Our target was the HNS binding protein from Teetrevirus, or possibly one domain of it. The site was mostly helical, with greasy side chains lying among charged ones, many of them glutamates.

The target sequence: MGMNKQLKVTFNVTATMSDEQEAEFVQTLKEMAKNPKRGPYFDNILVAALTNGPEGAFEQMLKQGLREFVKEELGKECARSVDEFILKVAPAKVEVIR

The starting binder, a nanobody: QVQLVESGGGSVQAGGSLRLSCAASGNTSSIKILGWFRQAPGKEREGVAALETGDGRTYYADSVKGRFTVSLDNAKNTVYLQMNSLKPEDTALYYCAAGVLFFAPSFSSEKGYNYWGQGTQVTVSA

In silico complex, binder last:
Amino acid sequence: MGMNKQLKVTFNVTATMSDEQEAEFVQTLKEMAKNPKRGPYFDNILVAALTNGPEGAFEQMLKQGLREFVKEELGKECARSVDEFILKVAPAKVEVIR
Amino acid sequence: QVQLVESGGGSVQAGGSLRLSCAASGNTSSIKILGWFRQAPGKEREGVAALETGDGRTYYADSVKGRFTVSLDNAKNTVYLQMNSLKPEDTALYYCAAGVLFFAPSFSSEKGYNYWGQGTQVTVSA
């Protein structure tokens, strides 16, 4: 016997690049496109750049980064505390607000 | 492109200290985070410490907090890992890594690091 509850947490995030930060971001994308060891994490960002330009790459980077942050930081912190109950974190759903 | 070369590894008795160095060359202005990872025999590689180049914020694994210090010398493009109060469980091959992503995963996730050094061995004897 015991209790099992599922919760949904929703909050908004705002991210902004200055013109200078965008120029640096675009240069970083170009440099990483030449890196044969860049891996699938960055590959997804580059595909978004090809599909939707720098804004698309920025959106993809934020979505991947937030999902990974929830998994690696919140998920691990929740998993450490098992004395009183078990708390697990599902993969985060991240949507762009249009 | 960025190249990373580690040095400073070696053998030391428990309780001792070592300082690792990682010299960065190439397009070092693109680096947003510098990290140290380690891999002990038979274990997965794990994040140890990291430093963000923009604001100098540092991160440490719980197992090394208070004993290890990461720092950066911008003039030399060199990141350091000062390791004090070393324990046998600190024995590992230590890697320097650099990331260029603005919004990377956690400091300990290998996914956020695009360039890696060859590693330098640290051995701590009882």

Positions are numbered sequentially along each chain, rather than by an antibody scheme. Every complex here was modelled, and every binding outcome is a prediction, not a measurement. Each design was made from the best one so far, which we'll call the baseline.

## Design 1: Position 103

We began with F to Y at position 103, in the binder's CDR3 loop. The phenylalanine lay against the target's L62, G65 and L66. What followed was a predicted impairment of binding. The complex could not be modelled reliably, but a plausible reason is that tyrosine's hydroxyl suited this greasy patch poorly.

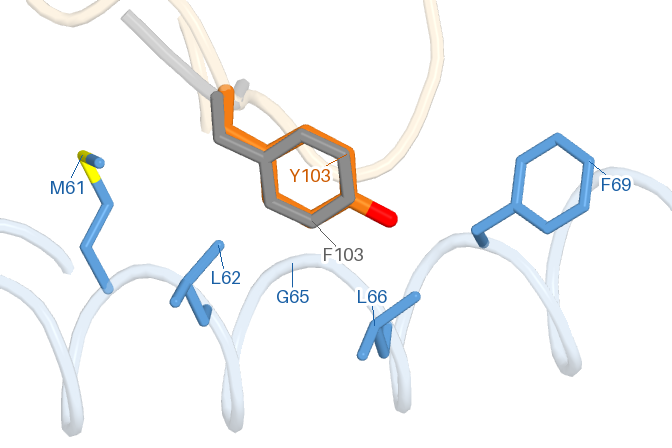
F to Y at position 103, with the old side chain gray, the new one orange, and target residues including L62, G65 and L66 blue. Dashes in these pictures mark polar contacts in a single prediction; the text counts only contacts that most of the models share.

## Design 2: Position 109

Next came S to L at position 109, where the CDR3 serine only grazed target E68. Introducing leucine left predicted affinity about unchanged. Its placement was uncertain, so we learned little about its contacts, and the baseline stayed.

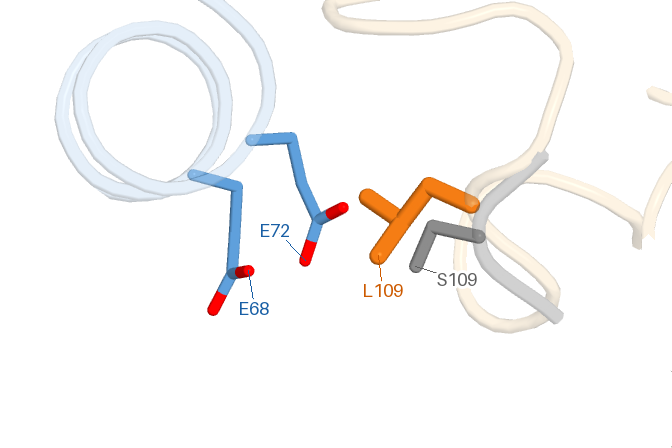
S to L at position 109, with target E68 and E72.

## Design 3: Positions 102 and 106

This design combined F to I at position 102 with S to N at position 106, both in CDR3. The phenylalanine touched target M17, E24, F25 and M61, while the serine sat against target E72 and hydrogen-bonded to E73. The complex was predicted to bind less tightly than the baseline. With no trustworthy model, we could not assign the loss to either mutation.

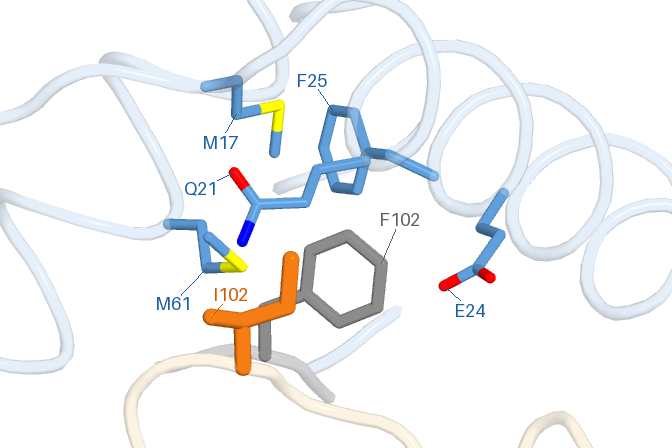
F to I at position 102, with target M17, E24, F25 and M61.

## Design 4: Positions 105 and 106

Here the mutations were P to G at position 105 and S to D at position 106. The proline rested on target Y41 and E68, and the serine on E72 and E73. This variant lost predicted affinity, and its binding geometry was unresolved. Glycine may have loosened the loop, or aspartate may have been repelled by the glutamates.

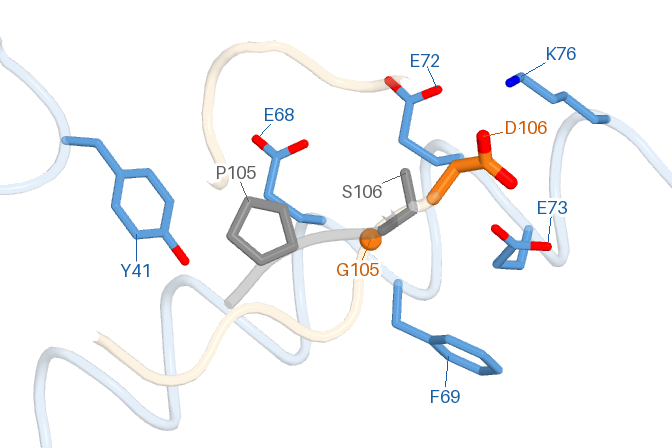
P to G at position 105 and S to D at position 106, with target Y41, E68, E72 and E73.

## Design 5: Positions 29 and 106

We then had S to D at position 29, a CDR1 residue that brushed target E24, and S to R at position 106, beside target E72 and E73. By the prediction, adding these should make binding little different, so neither was kept. The aspartate found no lasting partner. The arginine formed a salt bridge with E73 but came near the target's positive K76, which may have cancelled the benefit.

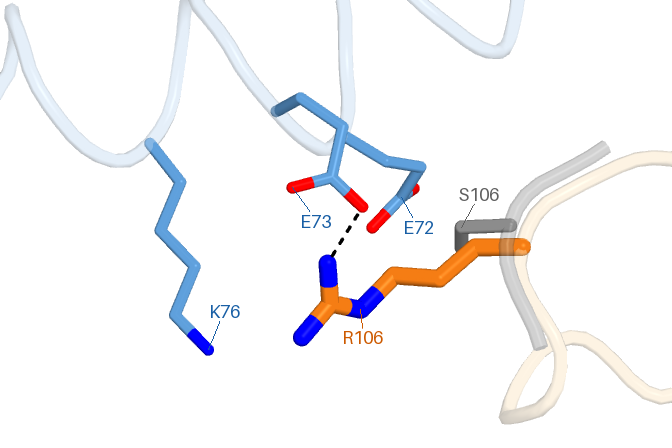
S to R at position 106, with target E72, E73 and K76.

## Design 6: Position 32

The binder was changed by K to N at position 32, in CDR1, where lysine made a salt bridge with target E24. The predicted result was impaired binding. No dependable structure emerged, but asparagine is shorter and neutral, so losing that charge pair is the likely explanation.

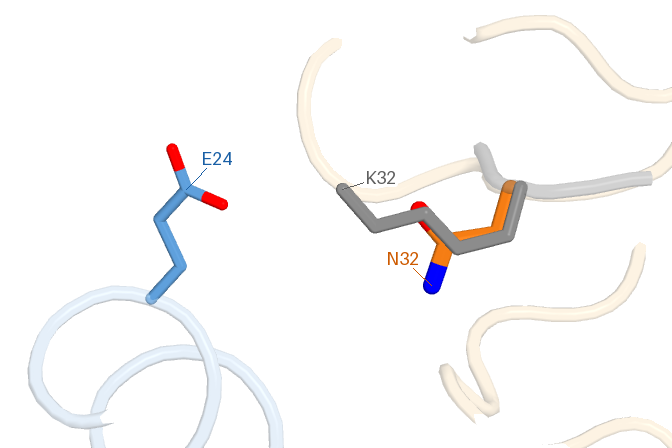
K to N at position 32, with target E24.

## Design 7: Positions 103 and 115

This one paired F to I at position 103 with Y to R at position 115, at the end of CDR3. The old rings touched the target's L62, G65 and L66, and its N35, respectively. Introducing the pair decreased predicted affinity. The model was too uncertain to read, and either lost ring could have mattered.

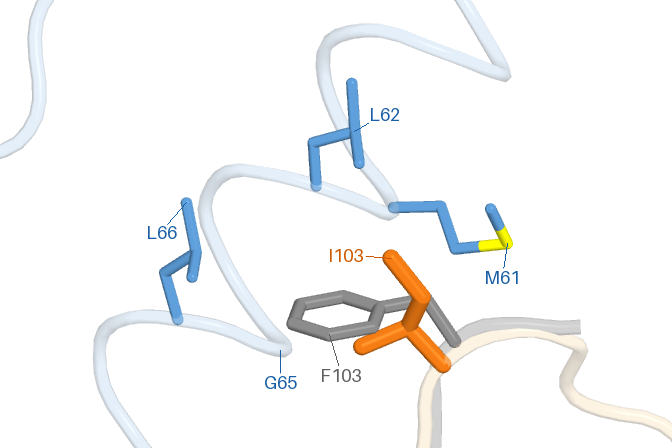
F to I at position 103, with target M61, L62, G65 and L66.

## Design 8: Positions 32 and 111

Now came K to R at position 32 and K to G at position 111. The first lysine paired with target E24. The second, in CDR3, leaned on target Y41 and paired with E68, though near the like-charged K71. This complex was expected to bind less tightly than the baseline, and could not be placed with confidence. Arginine kept its charge while glycine gave up a whole side chain, which makes position 111 a suspect, though an unproven one.

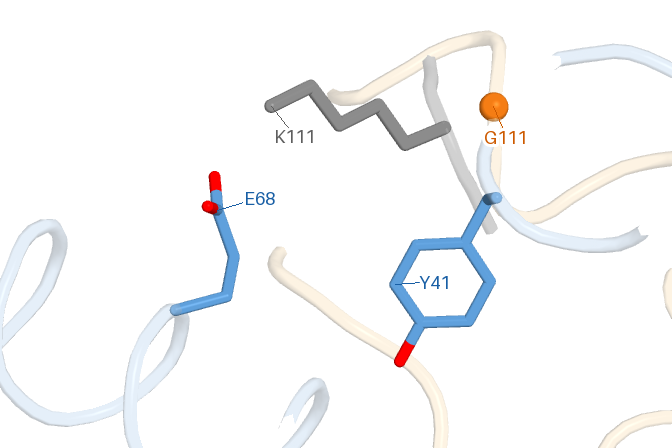
K to G at position 111, with target Y41 and E68.

## Design 9: Positions 29 and 100

We tried S to N at position 29, which skimmed target E24, with V to Y at position 100, a CDR3 residue touching target T28 and M32. The variant roughly kept its predicted affinity and was not carried forward.

The asparagine made no stable contact. The tyrosine reached further, to target F42, and hydrogen-bonded to N35 and the backbone of E31. Meanwhile, binder Q1 lost its bonds to E31, and binder L101 left target Y41. New contacts apparently just replaced old ones.

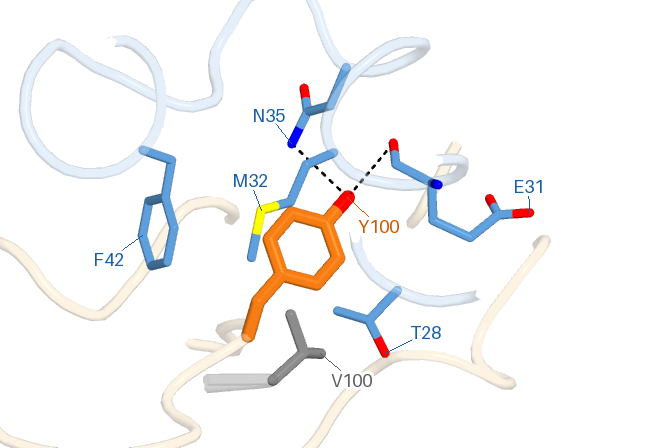
V to Y at position 100, with target T28, E31, M32, N35 and F42.

## Design 10: Positions 101 and 106

The mutations were L to G at position 101 and S to T at position 106. The CDR3 leucine nestled against target Y41 and F42, and the serine against E72 and E73. Together they should, by the computation, make binding weaker. We had no reliable structure. Removing a leucine from aromatic neighbours seems the harsher change, but it was not tested alone.

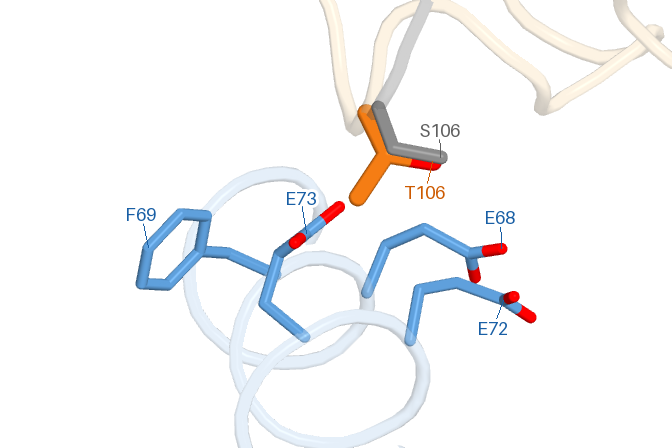
S to T at position 106, with target E68, F69, E72 and E73.

## Design 11: Position 115

Here the binder received only Y to K at position 115, replacing the ring that rested on target N35. What followed was a computed impairment. The lysine's position was not resolved, so contacts offer no explanation. Lost packing and added positive charge were both possibilities.

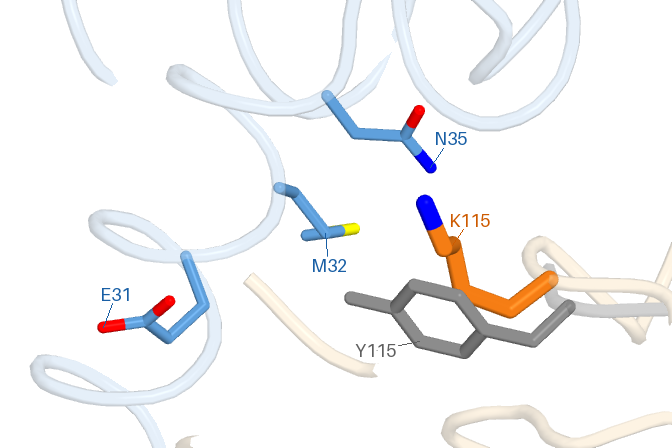
Y to K at position 115, with target E31, M32 and N35.

## Design 12: Positions 29 and 115

S to N at position 29, at the fringe of target E24, returned alongside Y to W at position 115, against target N35. Introducing them lowered predicted affinity and left the binding arrangement unclear. Tryptophan may have been too bulky, although the asparagine cannot be excluded.

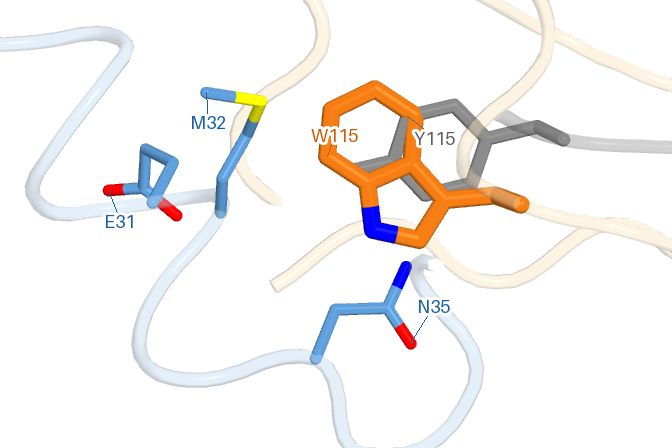
Y to W at position 115, with target E31, M32 and N35.

## Design 13: Positions 32 and 114

This design carried K to Y at position 32 and N to D at position 114. The lysine paired with target E24, while the CDR3 asparagine touched target M32 and bonded through its backbone to N35. The complex was predicted to bind less tightly than the baseline. No credible model resulted. The salt bridge was again removed, but the new negative charge could also have contributed.

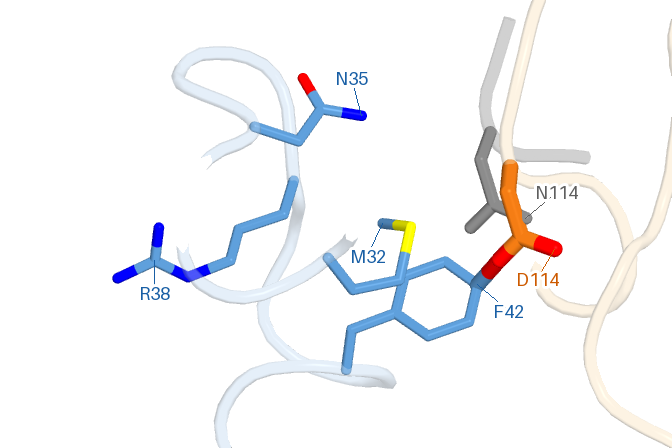
N to D at position 114, with target M32, N35, R38 and F42.

## Design 14: Position 30

Next was S to L at position 30, a CDR1 serine with no consistent target contact. This variant gained a great deal of predicted affinity and became the baseline.

The leucine settled against target Q27 and E31. Both are polar at their tips, but their carbon stems can support a greasy side chain, so it probably added packing without sacrificing any. Elsewhere, binder Q1 traded a bond to the backbone of target E31 for one to that of K34, and binder S106 gained a backbone bond to target E72.

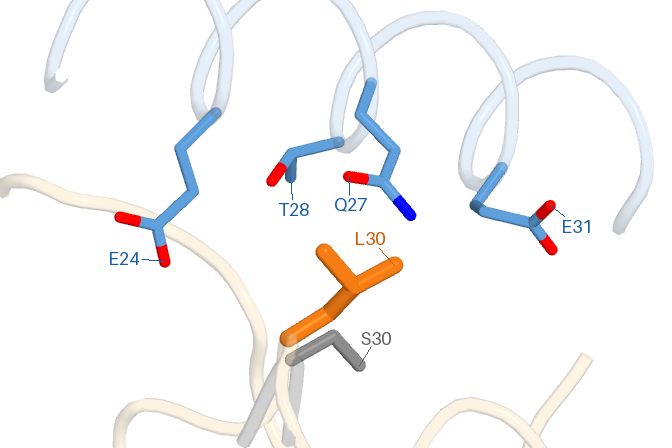
S to L at position 30, with target E24, Q27, T28 and E31.

## Design 15: Position 100

On that baseline came V to L at position 100, where valine touched target T28 and M32. Adding this mutation was expected to make binding weaker, so the baseline stood. The leucine shifted to target E31, leaving both earlier partners. Binder Y115 gained a hydrogen bond to E31, but binder S106 lost its backbone bond to target E72. The longer side chain may have disturbed how this loop sat.

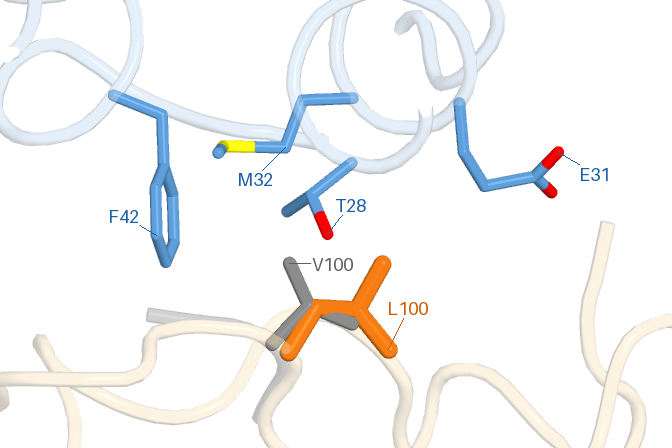
V to L at position 100, with target T28, E31, M32 and F42.

## Design 16: Positions 100 and 102

The binder was changed by V to L at position 100 together with F to P at position 102. The valine touched target T28 and M32, and the phenylalanine M17, E24, F25 and M61. What followed was a predicted enhancement, and both mutations entered the baseline.

Leucine again met target E31, while proline kept only F25 and M61. Binder L101 now reached target M32, and binder S106 and Y115 gained hydrogen bonds to target E73 and E31, respectively. Since the leucine alone had hurt, proline made the difference in this background. Its rigid ring may have shaped the loop favorably, which would matter more than the contacts it gave up.

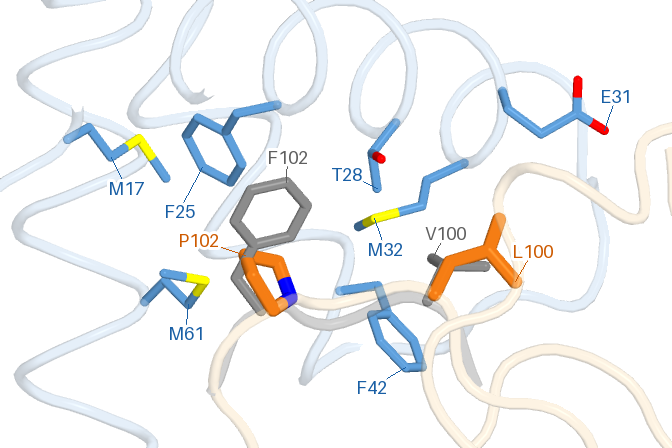
F to P at position 102 and V to L at position 100, with target F25, T28, E31, M32 and M61.

## Design 17: Positions 108 and 115

This design brought S to D at position 108 and Y to N at position 115, both in CDR3. The serine just reached target K76, while the tyrosine rested on target N35 and bonded to E31. Introducing the pair increased predicted affinity, and both were kept.

The aspartate formed a salt bridge with K76, and the asparagine only brushed N35. Binder Q1 gave up its bonds to target E31 and K34 and moved against N35, while binder V2 packed and bonded to E31. The charge pair may have helped, or the smaller residue may have made room for the binder's N-terminus. We could not separate the two.

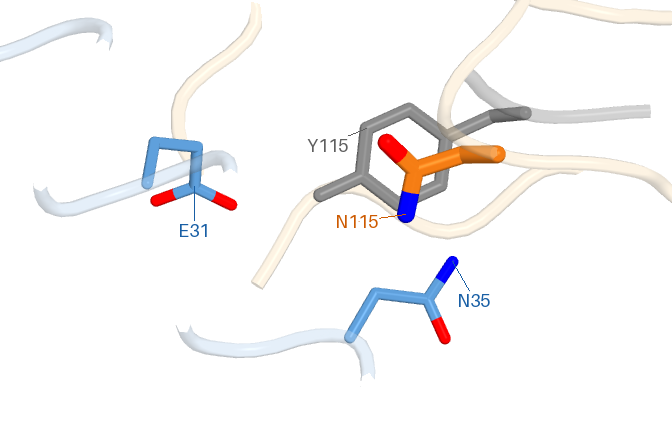
Y to N at position 115, with target E31 and N35.

## What this target wants

The best design carried L30, L100, P102, D108 and N115. It was predicted to bind far better than the start, with moderate confidence in the modelled interface.

Its sequence: QVQLVESGGGSVQAGGSLRLSCAASGNTSLIKILGWFRQAPGKEREGVAALETGDGRTYYADSVKGRFTVSLDNAKNTVYLQMNSLKPEDTALYYCAAGLLPFAPSFDSEKGYNNWGQGTQVTVSA

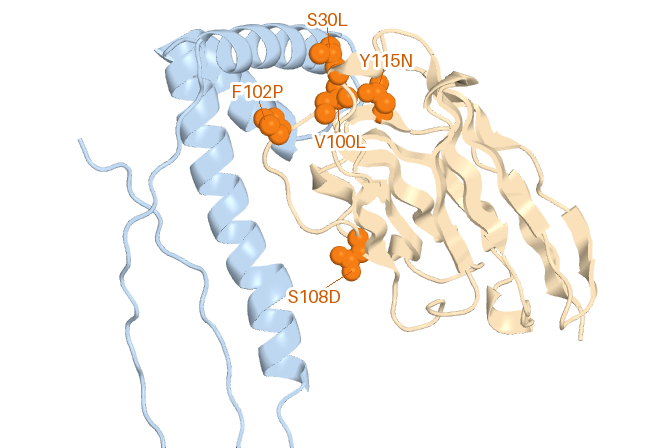
The whole final complex, with the target pale blue, the binder pale orange, and side chains that differ from the start as orange spheres.

The predictions favor a hydrophobic CDR3 core, with binder L101 against target M32, Y41 and F42, P102 against F25 and M61, F103 against L62, G65 and L66, and P105 against Y41. Leucine at binder position 100 was favored only alongside P102. The clearest single gain came from leucine at position 30, against target Q27 and E31.

Around that core, they favor matched charges: binder K32 with target E24, K111 with E68 and, less certainly, D108 with K76. Serine at position 106 supplied hydrogen bonds to target E72 and E73, and no design replacing it did better.

They argue against a hydroxyl on the ring at position 103, a neutral residue at 32 and lysine at 115. Glycine at 101, 105 or 111 also looked unfavorable, though each was tested only with a second mutation.